# Nanobody variants against a CoA-binding domain-containing protein

The surface covered by the binder consisted mainly of helices, together with adjoining loops and a small part of a strand, on a CoA-binding domain-containing protein from Chloroflexota. The helices presented a mixture of nonpolar, polar and charged side chains, many of them basic, whereas the loops were rich in aspartate.

Target sequence: MNPDQNYSIIIDKIFGSTNAIAIVGLSDDPTRPSYRIGSYLIDNGYKVIPVNPKINFVLGQKSYPDLLKIPDQIDMVNIFRRSELVKPIVEEAIKIGVKSIWMQDGIEDSNAAKIATEAGIMVIMDDCIYRQHKLKSVKPN

The binder was a 115-residue nanobody (VHH) with this starting sequence: QLQLVESGGGLVQAGGSMRLSCAASRNIKYLTTGWHRQAPGKQRELVAKIVNRYTIYADSVKGRFTISRDNTKNTVYLQMNSLKVEDTAVYYCAAENVLEGPEYWGQGTQVTVSS

Computed backbone of the complex, before any changes:
């Protein structure tokens, strides 16, 4: 396993380059982790853009059916979809030129991550942005 | 609905080693888990914790203590080497889902380091 120190440095770089976050799979149910994490990120000054084809509006934001429909520049794609659904999301993220992709707890696809990193995108798998953000106590740039 | 049970404490001579174990009643992979201690007359303080792949240690134990986790056994360990009399305390296992709360605590295990 790679040293945890390099991992922490990568997370610092990701937060340091992030203002706008597209959250794929953001739920409109306030009890779900995706909603609570979205709300937390908004409270901490990030621009959160929901991506969920089954929802029109959540957390005061228009929801888009996929990443390609977002008119805004996106720094990070944060993924709340099962690992089997990750690859097409990563391909869309590459097309729109994001700086990082963050797969939440229990979500990973090493092949998709390799494709993204070869395209110059920083990737976190199987970790929680909320947990890491609280540990780092940072604000968007 | 998470139970934490510490074991492995006891009496040890200064300079010695001891390993504490904390058995959890369910999967702890995505919890922030760790050890705190409370010496007589002092406030409870963080000793070490695991935040997924990242570990944090109190300055007073760096280089002497190692925290680890076995997710297949739902167990957190604290390896304590080069023990000092000031390490004498009740050691508590703690776990938290920082997003969803609440914080869970074990009953504690006494560690006594004699000179």
């Amino acid at each position: 396993m790679n040293p945890d120190q390099n991992y922490s440095i990568i997370i610092d770089k990701i937060f340091g380059s992030t203002n706008a976050i597209a959250i794929v799979g953001l739920s409109d149910d306030p009890t779900r982790p995706s909603y609570r994490i979205g709300s937390y990120l908004i409270d901490n000054g990030y621009k959160v853009i929901p991506v969920n084809p089954k929802i029109n509006f959540v957390l005061g934001q228009k929801s888009y059916p996929d990443l390609l429909k977002i008119p805004d520049q996106i720094d990070m794609v944060n993924i709340f979809r099962r690992s089997e659904l990750v690859k097409p999301i990563v391909e869309e993220a590459i097309k729109i030129g994001v700086k990082s992709i963050w797969m939440q707890d229990g979500i990973e696809d090493s092949n998709a991550a390799k494709i993204a990193t070869e395209a110059g995108i920083m990737v976190i798998m199987d970790d929680c942005i909320y947990r890491q953000h609280k540990l780092k106590s940072v604000k968007p740039n | 609905q998470l139970q934490l049970v510490e074991s492995g404490g006891g009496l040890v001579q200064a300079g010695g080693s001891m390993r504490l174990s904390c058995a959890a009643s369910r999967n702890i992979k995505y919890l922030t888990t760790g050890w705190h201690r409370q010496a007589p007359g002092k406030q409870r303080e963080l000793v070490a914790k695991i935040v997924n792949r990242y570990t944090i240690y109190a300055d007073s134990v760096k280089g002497r203590f190692t925290i680890s986790r076995d997710n297949t056994k739902n167990t957190v360990y604290l390896q304590m080497n080069s023990l000092k009399v000031e390490d004498t305390a009740v050691y508590y296992c703690a776990a938290e889902n920082v997003l969803e709360g609440p914080e869970y605590w074990g009953q504690g295990t006494q560690v006594t380091v004699s000179s």

Residues were numbered sequentially along each chain, not by an antibody scheme, and CDR1, CDR2 and CDR3 denote the nanobody's binding loops. Each trial was made from and compared with the working design, the highest-ranked variant up to that point. All structures and outcomes described here were computed, and none was measured in an experiment.

## 1. Y30H

Y30H, in CDR1, was predicted to diminish binding relative to the starting design. It replaced tyrosine with a smaller, more polar ring. Neither version of the nanobody could be placed reliably on the target, so no contact accounted for the decline, and the mutation was dropped.

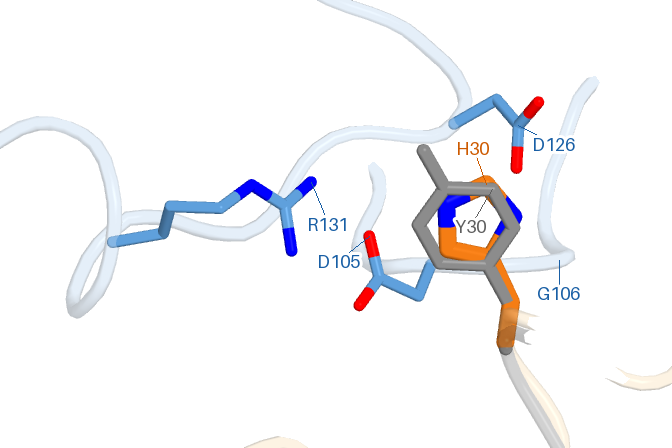
Y30H near target D105, G106, D126 and R131, with the old binder overlaid on the new pose (old side chain gray, new side chain orange, target residues blue). Each close-up shows one of several predicted models, with close polar atoms joined by dashes; a bond that most other predictions lack is treated as absent in the text.

## 2. R53D

The CDR2 mutation R53D was also predicted to diminish binding and was not retained. A long, positive side chain became short and negative. Such a reversal might be unfavorable near the target's acidic loops, but the binder's position was too uncertain, before and after, to confirm this.

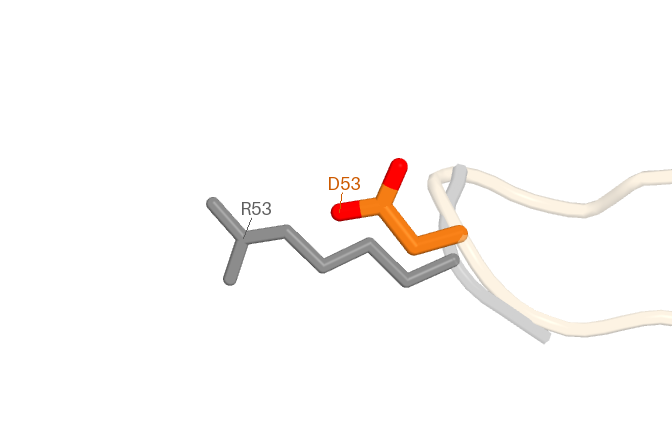
R53D, with the old binder overlaid on the new pose and no target residue close enough to be drawn.

## 3. L99I

In CDR3, L99I diminished predicted binding, and leucine was kept. Isoleucine is similar in size and hydrophobicity but branches nearer the backbone. Side-chain shape may therefore have mattered, although neither variant gave a dependable interface in which to check.

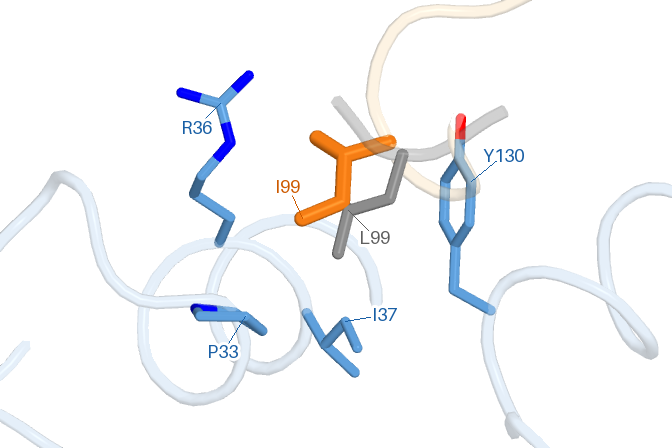
L99I with target P33, R36, I37 and Y130.

## 4. R53Y

With R53Y, binding was predicted to diminish, and the docking remained unresolved. Both an acidic and an aromatic replacement had now ranked below arginine, suggesting that its charge or flexible reach was useful in CDR2. Binder R53 was retained.

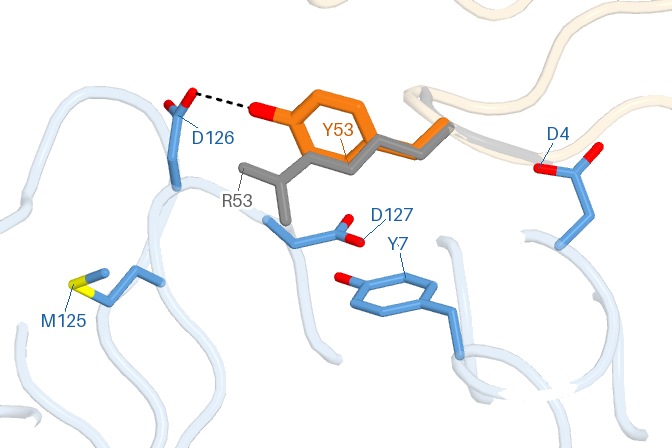
R53Y with target D4, Y7, M125, D126 and D127.

## 5. Y54K

At the next CDR2 position, Y54K was predicted to diminish binding and was discarded. It exchanged a broad aromatic surface for a flexible, charged chain. Without a trustworthy arrangement of the two proteins, loss of the ring could not be separated from addition of the charge.

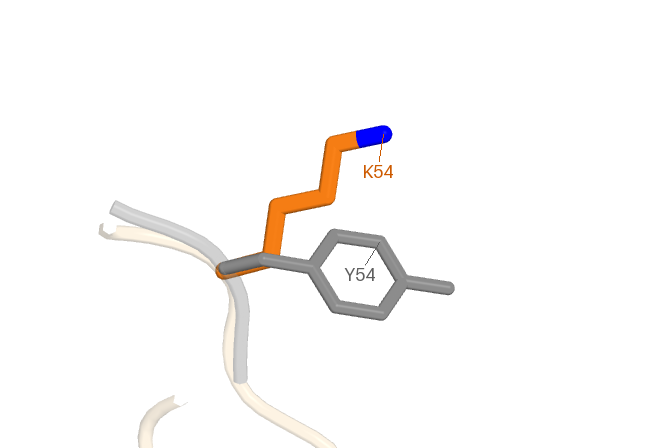
Y54K, with the old binder superimposed on the new pose and no target residue within drawing distance.

## 6. V51H

Predicted binding diminished with V51H, so valine stayed. The mutation put a larger, polar ring in place of a compact hydrophobic side chain in CDR2. The binder still lacked a well-defined position, leaving the cause open.

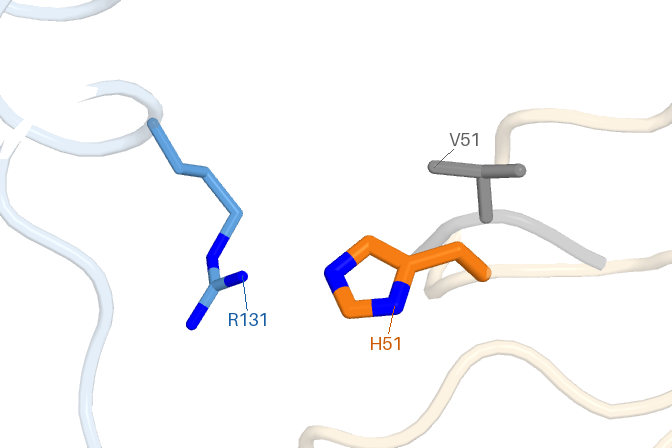
V51H beside target R131, with the old binder overlaid on the new pose.

## 7. N52R

N52R was predicted to diminish binding and was set aside. Arginine added length and positive charge where CDR2 had carried a small, neutral amide. Neither model was reliable enough to tie the result to a particular target residue.

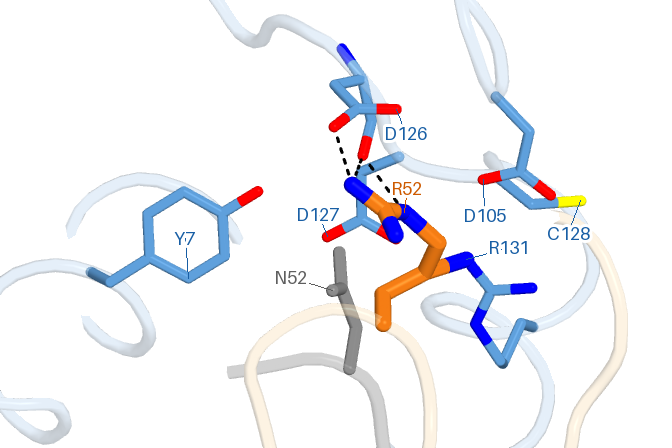
N52R with target Y7, D105, D126, D127, C128 and R131.

## 8. N52I+E100R

Together, N52I+E100R diminished predicted binding. The first mutation removed a hydrogen-bonding side chain from CDR2, and the second reversed a charge in CDR3. Neither was tested alone and the binding geometry remained uncertain, so the decline could not be assigned to either. The starting sequence remained the working design.

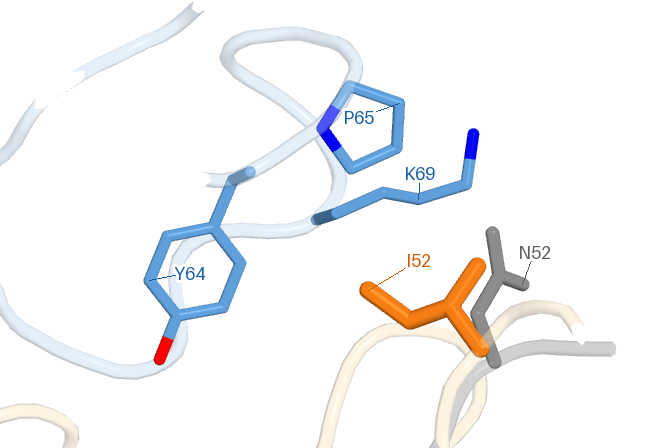
N52I near target Y64, P65 and K69, with the old binder superimposed on the new pose.

## 9. Y30L

Y30L was predicted to diminish binding and was not carried forward. Leucine preserved hydrophobic character in CDR1 while removing the aromatic ring and its hydroxyl. No credible interface emerged to explain the difference.

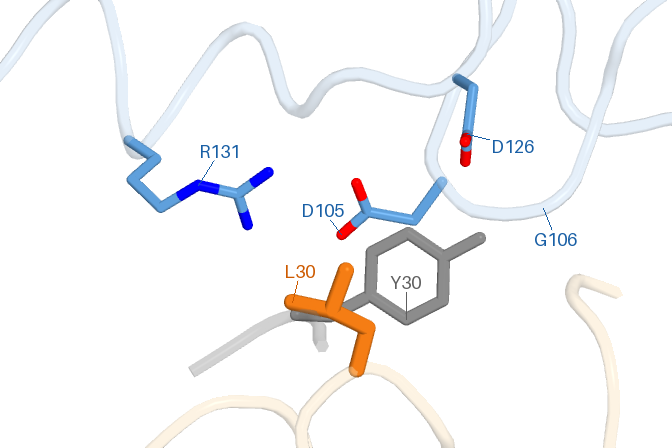
Y30L with target D105, G106, D126 and R131.

## 10. Y30H+P102E

Y30H+P102E was predicted to boost binding greatly, and this variant became the working design. The nanobody, previously of uncertain placement, now adopted a well-defined position. Its H30 lay against target D105 and D126, hydrogen-bonded to D126, and made a backbone hydrogen bond with target R131. Histidine can donate a hydrogen bond from a compact ring, which plausibly suited these acidic loops.

Binder E102, in CDR3, made no persistent contact with the target. Yet Y30H alone had been unfavorable in trial 1, so P102E mattered, at least alongside H30. The contacts did not explain why, although removing proline's backbone constraint may have let CDR3 settle differently. P102E was not tested alone.

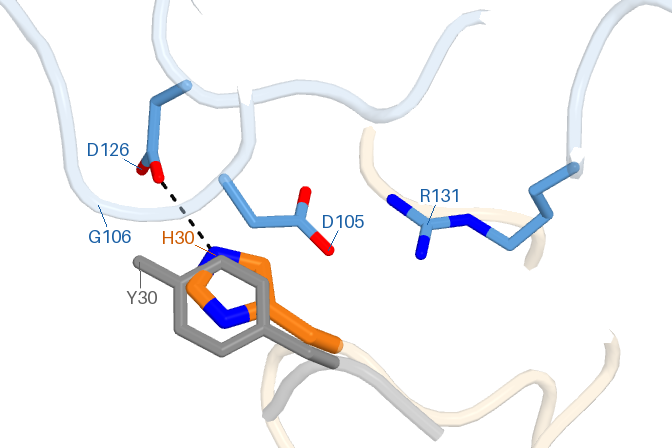
Y30H with target D105, G106, D126 and R131.

## 11. N52S

N52S boosted predicted binding and joined the working design. Binder N52 had rested against target D127 and hydrogen-bonded to it and to the backbone of D126. S52 kept a hydrogen bond to D127, gave up the one to D126, and formed another with target Q132.

Elsewhere, binder Y54 gained packing against target Q132, while binder I56 and V98 lost their packing against target L135 and R131, respectively. The shorter polar side chain may have fitted better between the target's acidic loop and the adjacent helix.

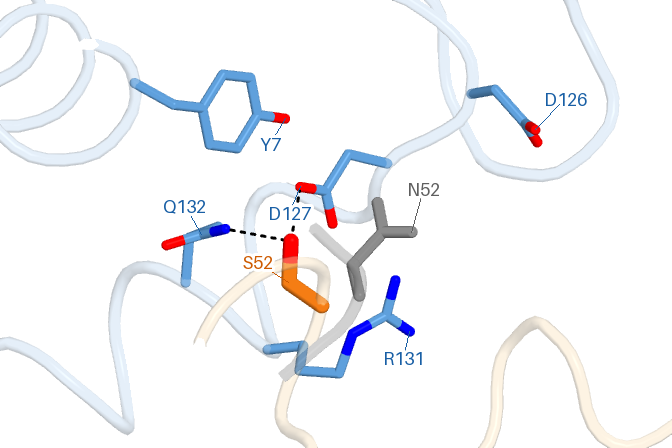
N52S with target Y7, D126, D127, R131 and Q132.

## 12. S52A

S52A was predicted to diminish binding sharply. Removing the hydroxyl eliminated the hydrogen bonds to target D127 and Q132, leaving alanine simply resting against target R131. Binder V51 also lost its packing against R131. Because serine and alanine differ only by that hydroxyl, the result suggested that this position needed hydrogen bonding as well as small size. S52 was kept.

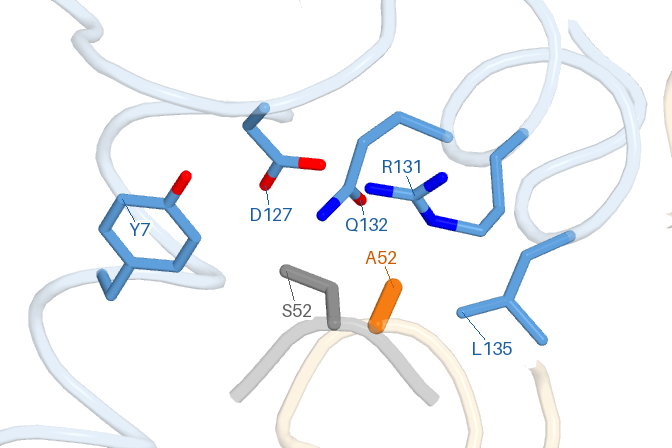
S52A with target Y7, D127, R131, Q132 and L135.

## 13. H30K

With H30K, predicted binding diminished greatly. Binder H30 had touched target D105, hydrogen-bonded to D126 and made a backbone hydrogen bond with R131, whereas the lysine variant could no longer be positioned reliably. Although lysine complements aspartate in charge, its flexible chain apparently could not reproduce the ring's geometry. The mutation was rejected.

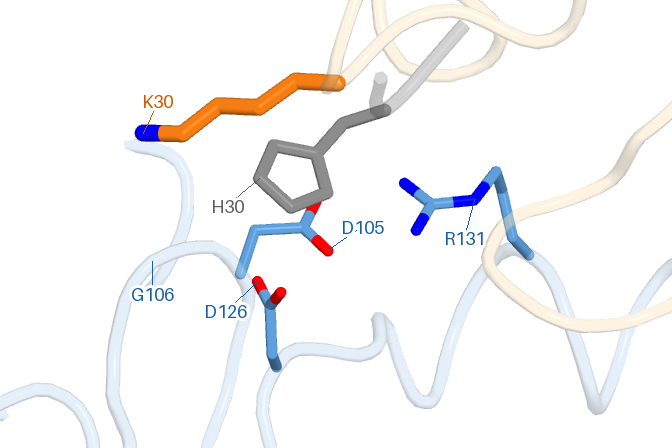
H30K with target D105, G106, D126 and R131.

## 14. H30I

H30I was likewise predicted to diminish binding by a large margin. Isoleucine preserved the packing against target D105 and the backbone hydrogen bond with R131, but lost the hydrogen bond to D126. This pointed to that bond as an important part of histidine's contribution, though the altered shape may also have played a part. The working design kept H30.

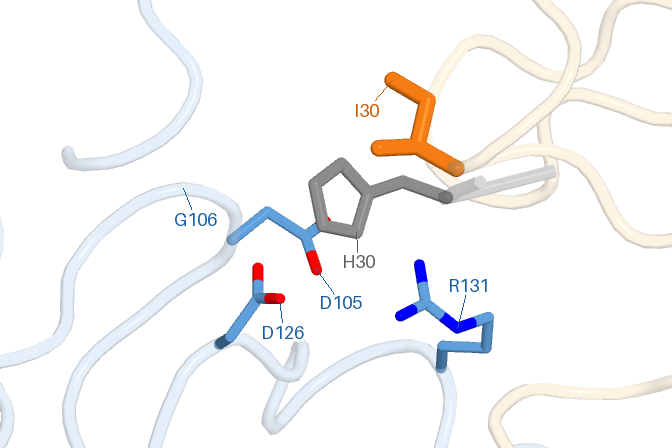
H30I with target D105, G106, D126 and R131.

## 15. Y54I

Y54I was predicted to give binding a large boost and was adopted. Binder Y54 had packed against target Y7, S8, Q132 and L135 and hydrogen-bonded to Q132. I54 retained the contacts with Y7, S8 and L135 but no longer engaged Q132.

Meanwhile, binder S52 gained a hydrogen bond to target R131, and binder I56 and V98 recovered their packing against target L135 and R131, respectively. A more compact hydrophobic side chain probably let neighboring residues seat better, outweighing the lost hydrogen bond.

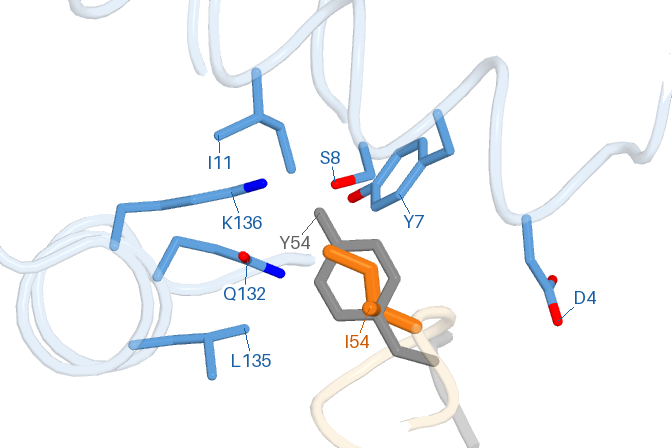
Y54I with target D4, Y7, S8, I11, Q132, L135 and K136.

## Final design and target preferences

The best design overall carried Y30H+N52S+Y54I+P102E. It ranked far above the start in predicted binding, and its interface was modelled with confidence.

Final sequence: QLQLVESGGGLVQAGGSMRLSCAASRNIKHLTTGWHRQAPGKQRELVAKIVSRITIYADSVKGRFTISRDNTKNTVYLQMNSLKVEDTAVYYCAAENVLEGEEYWGQGTQVTVSS

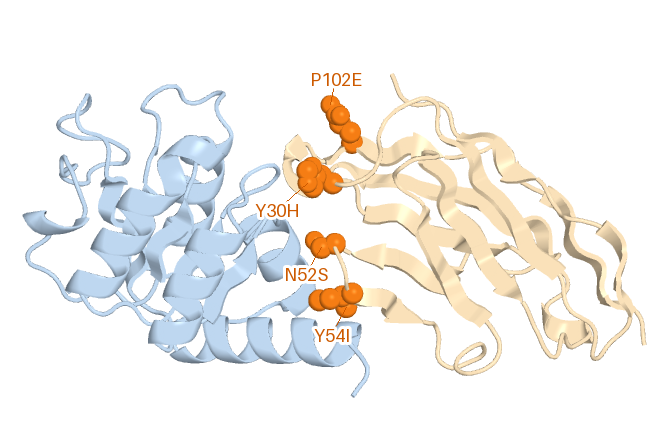
The whole final complex, with the target pale blue, the binder pale orange and the side chains that differ from the start shown as orange spheres.

At the target's acidic loops, the predictions favored compact hydrogen-bonding side chains: histidine at binder position 30, facing D105 and D126, and serine at 52, linking D127 to R131 and Q132. Nearby, binder K29 formed a salt bridge with target D126, and binder R53 lay against target Y7 while hydrogen-bonding to the backbone of M125.

Along the helices, the models favored aliphatic side chains, most clearly isoleucine at 54, which joined binder V51 and I56 around target L135. In CDR3, V98 met target Y130, R131 and K134, L99 covered target P33, R36, I37 and Y130, and E100 formed a salt bridge with target R36. Binder K29, I56, V98 and E100 were never varied individually, so their roles rested on modelled contacts. Glutamate was preferred to proline at 102 when H30 was present, despite making no lasting target contact.

The predictions argued most strongly against lysine or isoleucine at binder position 30 and against losing the hydroxyl at 52. Y30L, V51H, N52R, R53D, R53Y, Y54K, L99I and N52I+E100R were also disfavored, but were tested only in a binder whose placement was uncertain.